The target was a DUF695 domain-containing protein from Alphaproteobacteria.

Target sequence: MVEGVAPTPTGAQVSLDAQWAIGALEVTDAFGRVVPITLRYNTGFLDAAVRASVADCVTFFWRFEDDPLKGAGGPDPAMEAGLAAMEAAITAAIPGDGGSLVAVRLGNGMVEYAVAFFSEAAHESFAGAFEPPEAFFNKFAAQQFAHGHEFWPEYLPPGFETKG

Starting nanobody sequence: QVQLVESGGGLVQAGGSLRLSCAASGFNLSRSNVWWYRQAPGKEREWVAAILGGNLYIWYADSVKGRFTISRDNAKNTVYLQMNSLKPEDTAVYYCNVNVGERAGSFEDYWGQGTQVTVSA

Backbone model:
Amino acid sequence: MVEGVAPTPTGAQVSLDAQWAIGALEVTDAFGRVVPITLRYNTGFLDAAVRASVADCVTFFWRFEDDPLKGAGGPDPAMEAGLAAMEAAITAAIPGDGGSLVAVRLGNGMVEYAVAFFSEAAHESFAGAFEPPEAFFNKFAAQQFAHGHEFWPEYLPPGFETKG
Amino acid sequence: QVQLVESGGGLVQAGGSLRLSCAASGFNLSRSNVWWYRQAPGKEREWVAAILGGNLYIWYADSVKGRFTISRDNAKNTVYLQMNSLKPEDTAVYYCNVNVGERAGSFEDYWGQGTQVTVSA
């Protein structure tokens, strides 16, 4: 007897028909303060088979506040348009169904755009096409992740590993 | 302690070439984010080229596209800027900048002392 089991989403469905959720996280900074984090993430990556199909991950970091004592605030309003432009530039550079924005993580003085690719070729195509908005070019960095055990816990809600 | 040392600047005739080096000590450049900037007298510092996330993310300012090439030699822990077809407007002090951006580590900018490039007509 089989209960109604929803089909496991494919990489193409996760990429082309993304479903988004918002989480709220808290971290403790170096001074012991509890700092809020807003996480907006593609729920398709909650599926372990989808995560297992990912070949490459990259996160683009932009630090908008250098003072650790002030890191709880968000970016100023002028920068909010830049955040949307960055997300649009990332999305536009993803080749077809070859990858997806996984999450946007905002808080503690930083915004992070986490991107997953289902092949190395898709990642290379993205890198060739991606043109970040010029407003980001002063405090912008990238970090590549070859495999997910360091990546997924940062960009999915706590407990995401619970067996599906 | 992180140190960055630029070298390879000098005086060159228009149309000539130079190769700048940014050598690092105190950390490994292989996955670092490296920027080349330049500053002419009386002007704002401007970015010229970038190599981020290993060798995969490479960008150039429009003014140098097709003439300058950035590259990384991990064995020598050095990033290079090959400058061809130099023009007098390329005259500036050239700086390398490294950020070792990851959330868990410090997101800090390190700058070298700069190397002078002078292009004569």
């Amino acid at each position: 007897m089989v209960e109604g089991v929803a089909p496991t989403p494919t990489g193409a469905q996760v990429s082309l028909d993304a479903q988004w959720a918002i989480g709220a996280l808290e971290v403790t900074d170096a001074f012991g303060r509890v700092v809020p984090i807003t996480l907006r993430y593609n729920t398709g990556f909650l599926d372990a088979a989808v995560r297992a199909s990912v070949a490459d991950c990259v996160t683009f970091f932009w630090r908008f506040e250098d003072d650790p004592l002030k890191g709880a605030g968000g970016p100023d309003p002028a920068m909010e348009a830049g955040l949307a432009a960055m997300e649009a530039a990332i999305t536009a550079a993803i080749p077809g169904d070859g990858g997806s924005l996984v999450a946007v993580r905002l808080g503690n003085g930083m915004v992070e755009y986490a991107v997953a690719f289902f092949s190395e070729a898709a990642h290379e195509s993205f890198a060739g096409a991606f043109e970040p908005p010029e407003a980001f070019f002063n405090k912008f960095a990238a970090q590549q992740f070859a495999h997910g055990h360091e990546f997924w816990p940062e960009y999915l809600p706590p407990g995401f590993e619970t067996k599906g | 302690q992180v140190q960055l040392v630029e070298s390879g600047g000098g005086l060159v005739q228009a149309g000539g070439s130079l190769r700048l080096s940014c050598a690092a000590s105190g950390f490994n450049l292989s996955r670092s984010n490296v920027w080349w900037y330049r500053q002419a007298p009386g002007k704002e510092r401007e970015w010229v080229a970038a190599i981020l996330g290993g060798n995969l993310y490479i960008w150039y300012a429009d003014s140098v596209k097709g003439r300058f090439t950035i590259s990384r030699d991990n064995a020598k822990n050095t990033v290079y800027l090959q400058m061809n077809s130099l023009k007098p407007e390329d005259t500036a002090v050239y700086y390398c900048n490294v950020n070792v951006g990851e959330r868990a580590g410090s997101f800090e900018d390190y700058w070298g002392q700069g190397t002078q490039v002078t292009v004569s007509a």

Every structure and every mutation's effect described here came from a model's predictions rather than from measurement.

## Variant 1: positions 57 and 102

The first variant changed the binder's tyrosine 57 to arginine and glutamate 102 to threonine, and the calculation strongly disfavored it. Tyr57 had rested among the target's Phe60, Phe126, Ala127 and Phe130 while hydrogen-bonding to His123, whereas Glu102 had only grazed the surface. After the mutations, the model could not place the binder with confidence. A charge in that hydrophobic pocket was the natural suspect, and the starting design remained the incumbent.

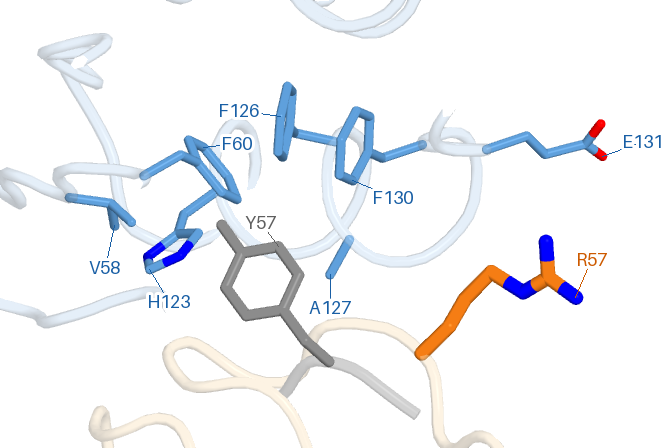
Tyrosine 57 to arginine, with the old side chain gray, the new one orange, and target residues including Phe60, His123 and Phe130 blue. These views use one predicted model apiece and draw its polar contacts as dashes; the discussion ignores those that don't recur across predictions.

## Variant 2: position 56

Next door in CDR2, leucine 56 to arginine was predicted to be tolerated, with no real gain. Like the leucine, the arginine lay against the target's His123 and Ala127, and it added salt bridges to target Asp56 and Glu120 and a hydrogen bond to Gln144. Exposed polar contacts compete with water, which may explain their small return here. The incumbent stayed.

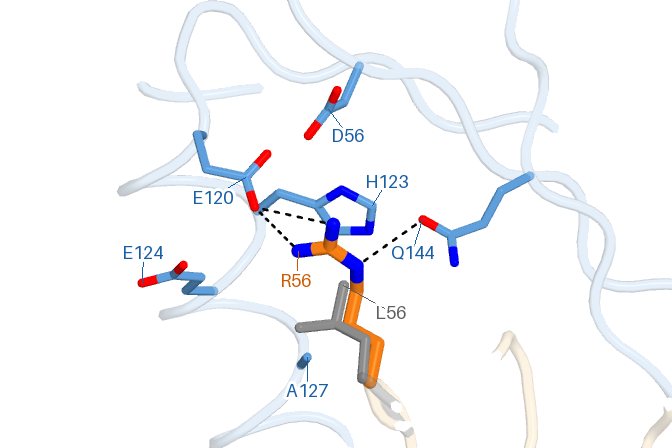
Leucine 56 to arginine, near the target's Asp56, Glu120, His123 and Gln144.

## Variant 3: positions 56 and 101

Leucine 56 to glycine, together with glycine 101 to alanine, was computed to be unfavorable. In CDR3, Ala101 reached the target's Phe61, but Gly56 gave up the contacts with target His123 and Ala127. The binder shifted, and its Gly53 lost a backbone hydrogen bond to target Gln144. A looser CDR2 may have outweighed the new contact, though the mutations were not separated.

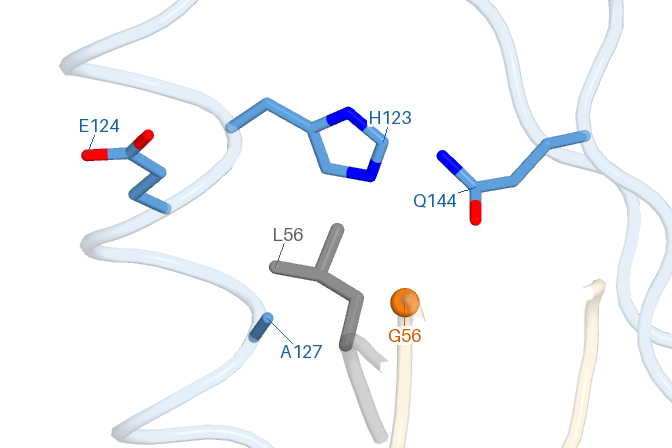
Leucine 56 to glycine, beside the target's His123, Glu124, Ala127 and Gln144.

## Variant 4: position 102

Changing glutamate 102 to histidine left predicted binding essentially unchanged. Either side chain merely brushed the target's Phe61 and Gln143, so this CDR3 position seemed to have little at stake. Glutamate was retained.

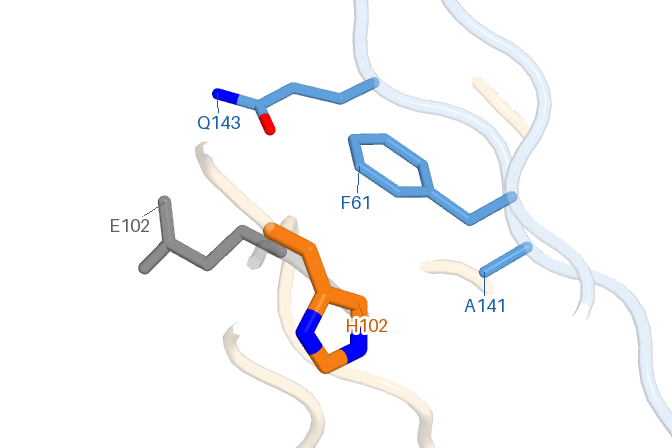
Glutamate 102 to histidine, with the target's Phe61, Ala141 and Gln143.

## Variant 5: positions 56 and 57

With leucine 56 to isoleucine and tyrosine 57 to asparagine, the nanobody was less likely to bind, by the model. Ile56 lay along the target helix at Glu120, His123 and Glu124. Asn57 still hydrogen-bonded to target His123 and touched Phe60, but no longer reached Phe126, Ala127 or Phe130. That suggested the hydrogen bond could not stand in for the ring, although the isoleucine may have shared the blame.

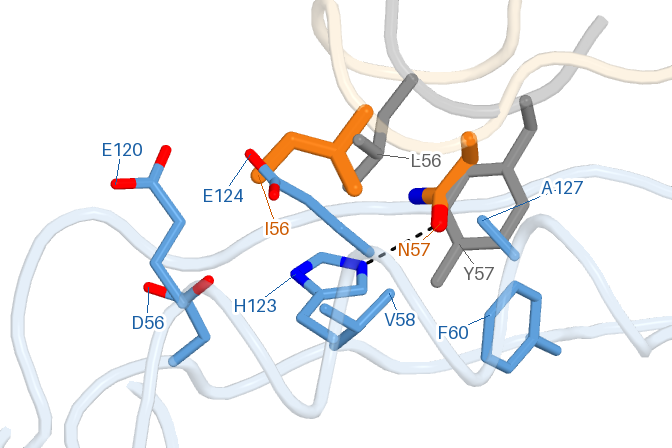
Tyrosine 57 to asparagine and leucine 56 to isoleucine, near the target's Phe60, Glu120, His123 and Glu124.

## Variant 6: positions 33 and 103

Asparagine 33 to tyrosine and arginine 103 to tryptophan were together predicted to diminish binding. In CDR1, Tyr33 touched more of the target but forfeited the asparagine's hydrogen bond to the backbone of target Ala142. In CDR3, Trp103 traded salt bridges with the target's Glu112 and Glu154 for a broad, largely hydrophobic patch including Val27, Ile37 and Met110. The binder moved, and its Leu52 came away from target Phe140 and Ala141. The added bulk apparently came at the expense of the existing fit.

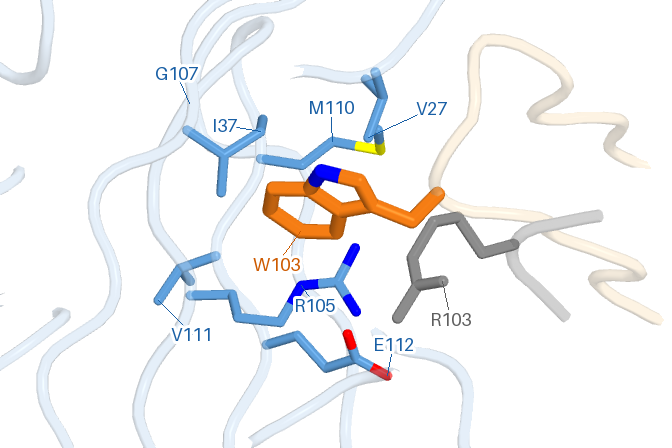
Arginine 103 to tryptophan, among the target's Val27, Ile37, Arg105, Met110 and Glu112.

## Variant 7: positions 33 and 99

The pairing of asparagine 33 to proline with asparagine 99 to glycine was disfavored by the calculation. Proline touched the target's Ala142 but could not donate a hydrogen bond to its backbone. Glycine removed the faint contact that Asn99 had made with target Phe140 and Ala141, and the binder shifted. Both replacements also alter backbone flexibility, so either could have contributed.

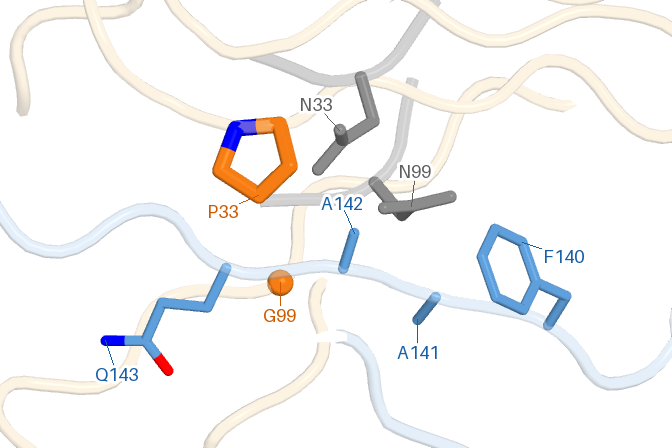
Asparagine 33 to proline and asparagine 99 to glycine, beside target residues Phe140 through Gln143.

## Variant 8: position 57

Tyrosine 57 to arginine, now on its own, was predicted to be severely damaging. Once again the model found no reliable arrangement for the complex. This mutation was therefore enough to reproduce the first variant's collapse, presumably because the target's Phe60, Phe126 and Phe130 offered a buried charge too little compensation for leaving water.

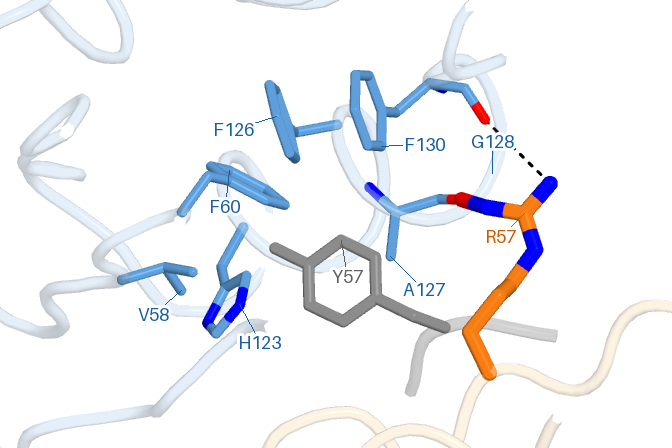
Tyrosine 57 to arginine, with the target's Phe60, His123, Phe126 and Phe130.

## Variant 9: position 109

Aspartate 109 to serine, late in CDR3, was computed to be unfavorable. Neither residue made lasting contact with the target, so the contacts did not explain this result. The starting design was still the incumbent.

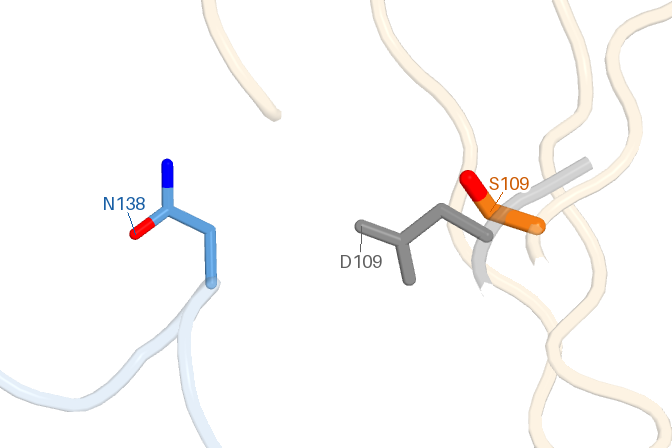
Aspartate 109 to serine, with the target's Asn138.

## Variant 10: positions 99 and 101

Asparagine 99 to isoleucine and glycine 101 to isoleucine were jointly predicted to boost binding. Both CDR3 positions had scarcely reached the target. Now Ile99 lay against the target's Lys139 and Ala141, and Ile101 against Phe61, Ala141 and Gln143. The binder's Trp35 also gained a hydrogen bond to the backbone of target Phe140, although CDR2 lost some contacts, including the bond from Gly53 to target Gln144.

The likely lesson was that branched hydrophobic side chains filled unused space over the target's strands. Neither isoleucine could be credited alone, and both were carried forward in the new incumbent.

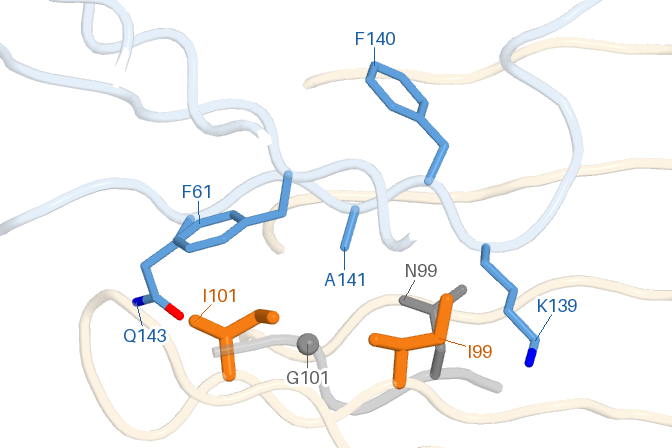
Glycine 101 to isoleucine and asparagine 99 to isoleucine, with the target's Phe61, Lys139, Ala141 and Gln143.

## Variant 11: position 106

On that background, serine 106 to aspartate was computed to be neutral. Both residues only skimmed the target's Met110, so the added charge in CDR3 seemed to find neither a partner nor a conflict. It was not kept.

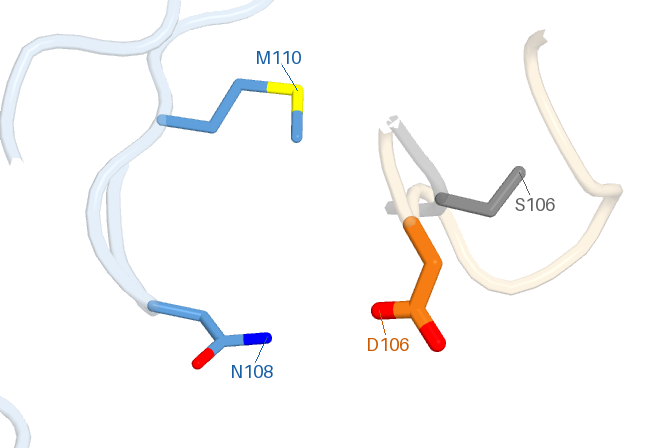
Serine 106 to aspartate, near the target's Asn108 and Met110.

## Variant 12: positions 33 and 57

Combining asparagine 33 to aspartate with tyrosine 57 to leucine made the nanobody far less likely to bind, by the model. Aspartate lacks asparagine's side-chain hydrogen-bond donor, and the bond to the backbone of target Ala142 disappeared. Leu57 lost the target's phenylalanine cluster and the hydrogen bond to His123, and the binder shifted. Weakening two anchors at once plausibly explained the size of the loss.

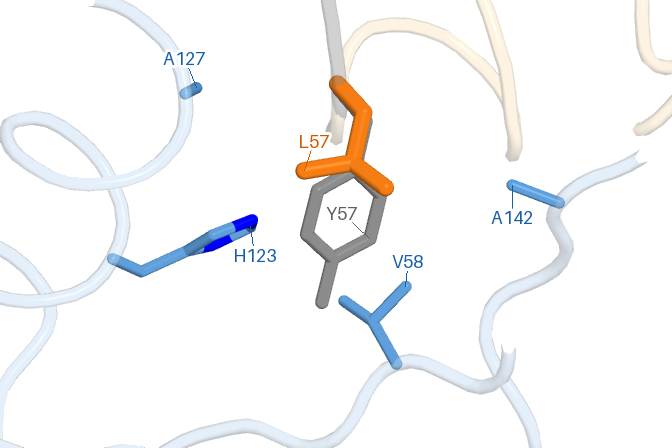
Tyrosine 57 to leucine, with the old binder laid onto the new pose, near the target's Val58, His123, Ala127 and Ala142.

## Variant 13: position 57

Tyrosine 57 to alanine was predicted to be damaging. The methyl group kept none of the tyrosine's contacts, while the neighboring Leu56 picked up the target's Ala142 and Gln143. The penalty was smaller than arginine's had been against the earlier incumbent, suggesting that vacating this pocket cost less than offering it a charge.

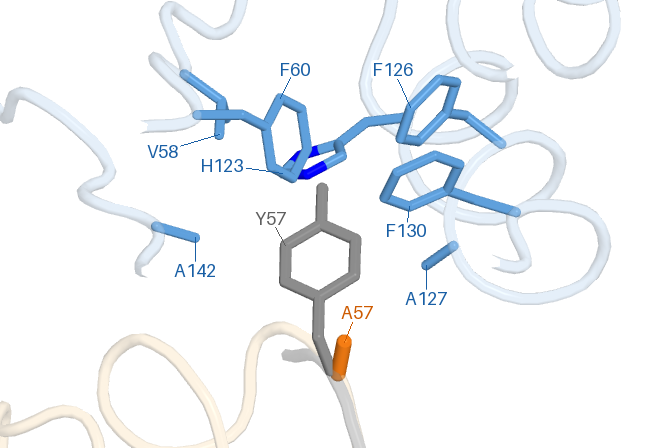
Tyrosine 57 to alanine, with the target's Phe60, His123, Phe126 and Phe130.

## Variant 14: positions 57 and 99

Tyrosine 57 to phenylalanine came with isoleucine 99 to leucine, and the pair was computed to be highly unfavorable. Without the hydroxyl, Phe57 could not hydrogen-bond to target His123, and it retained only the contact with Phe130. Leu99 slipped off the target's Lys139 and Ala141. The damage could not be divided between them, but chemically similar residues were evidently no guarantee of a similar fit.

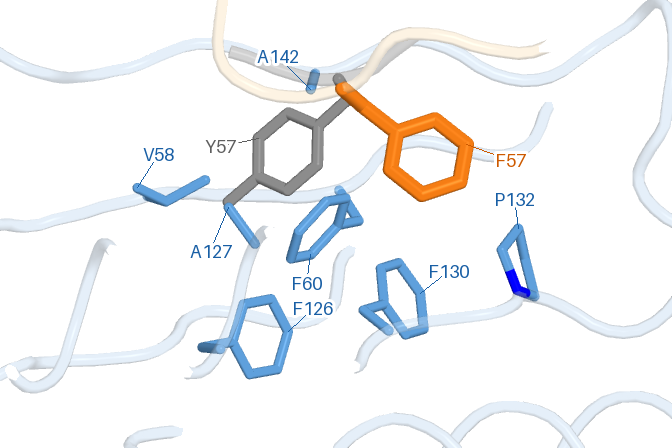
Tyrosine 57 to phenylalanine, with the target's Phe60, Phe126, Phe130 and Pro132.

## Variant 15: position 56

Leucine 56 to arginine returned, this time alongside the two isoleucines, and was predicted to be advantageous. In the incumbent, Leu56 had leaned only on the target's Gln144. Arg56 formed salt bridges with target Asp56 and Glu124, lay along His123 and Ala127, and hydrogen-bonded to Gln144. The binder's Gly53 also recovered its bond to Gln144, though CDR3 shed some contacts.

Why had the same mutation been neutral before? Perhaps there was now more to repair, since CDR2 had lost contacts when the isoleucines arrived. The arginine also paired with target Glu124 instead of Glu120. This variant became the incumbent.

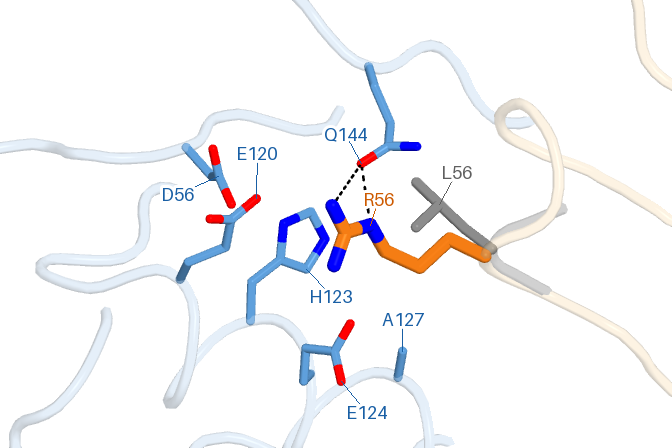
Leucine 56 to arginine, near the target's Asp56, His123, Glu124 and Gln144.

## Variant 16: positions 102 and 103

Glutamate 102 to aspartate plus arginine 103 to asparagine made no appreciable difference to the calculation. Position 102 had no stable contact either way. Arg103, by now without its original salt bridges, had only rested against the target's Glu150, and losing that contact seemed to cost little. Neither mutation was adopted.

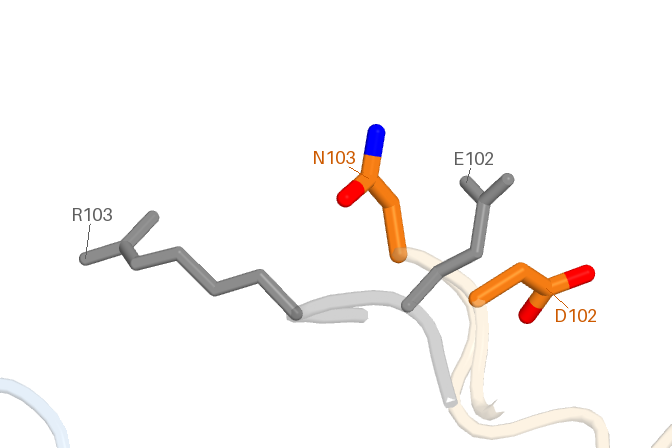
Arginine 103 to asparagine and glutamate 102 to aspartate, with the old binder laid onto the new pose and no target residue close enough to draw.

## Variant 17: position 53

Glycine 53 to alanine was predicted to be tolerated, without displacing the incumbent. The backbone hydrogen bond to the target's Gln144 gave way to glancing contacts with Ala142 and Gln144. That bond therefore appeared dispensable, and was unlikely to be the main reason Arg56 had helped.

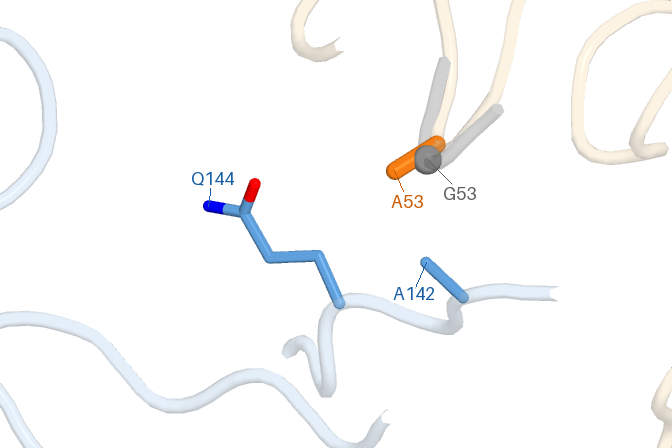
Glycine 53 to alanine, beside the target's Ala142 and Gln144.

## What the predictions favored

The best design was variant 15, which the calculation strongly favored over the start and whose interface was modelled with confidence. It carried leucine 56 to arginine, asparagine 99 to isoleucine and glycine 101 to isoleucine.

Final nanobody sequence: QVQLVESGGGLVQAGGSLRLSCAASGFNLSRSNVWWYRQAPGKEREWVAAILGGNRYIWYADSVKGRFTISRDNAKNTVYLQMNSLKPEDTAVYYCNVIVIERAGSFEDYWGQGTQVTVSA

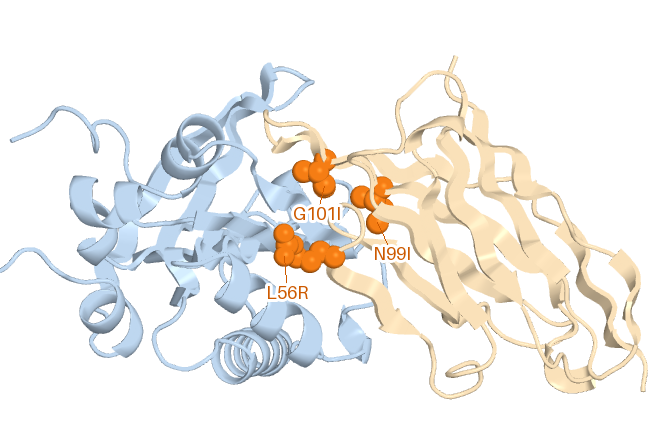
The whole final complex, with the target pale blue, the binder pale orange, and side chains that differ from the start as orange spheres.

So what did this target want? The predictions favored tyrosine at binder position 57, with its ring among the target's Phe60, Phe126 and Phe130 and a hydrogen bond to His123. They also favored asparagine at 33, bonded to the backbone of target Ala142, although it was only ever replaced alongside another mutation. The binder's Trp35, Trp47, Leu52, Trp59 and Phe107 supplied further hydrophobic contact, much of it around target Phe137 and Phe140, but were never varied.

The predicted gains came from the pair of isoleucines at binder positions 99 and 101, covering the target's strands around Ala141 and Phe61, and then from arginine at 56, reaching the target's acidic Asp56 and Glu124. Binder positions 53, 102, 103 and 106 accepted some substitutions without benefit.

The calculation argued against replacing Tyr57, especially with arginine, and against serine at 109, for reasons the contacts did not reveal. It also disfavored combinations that put glycine at 56, glycine or leucine at 99, or bulky aromatics at 33 and 103.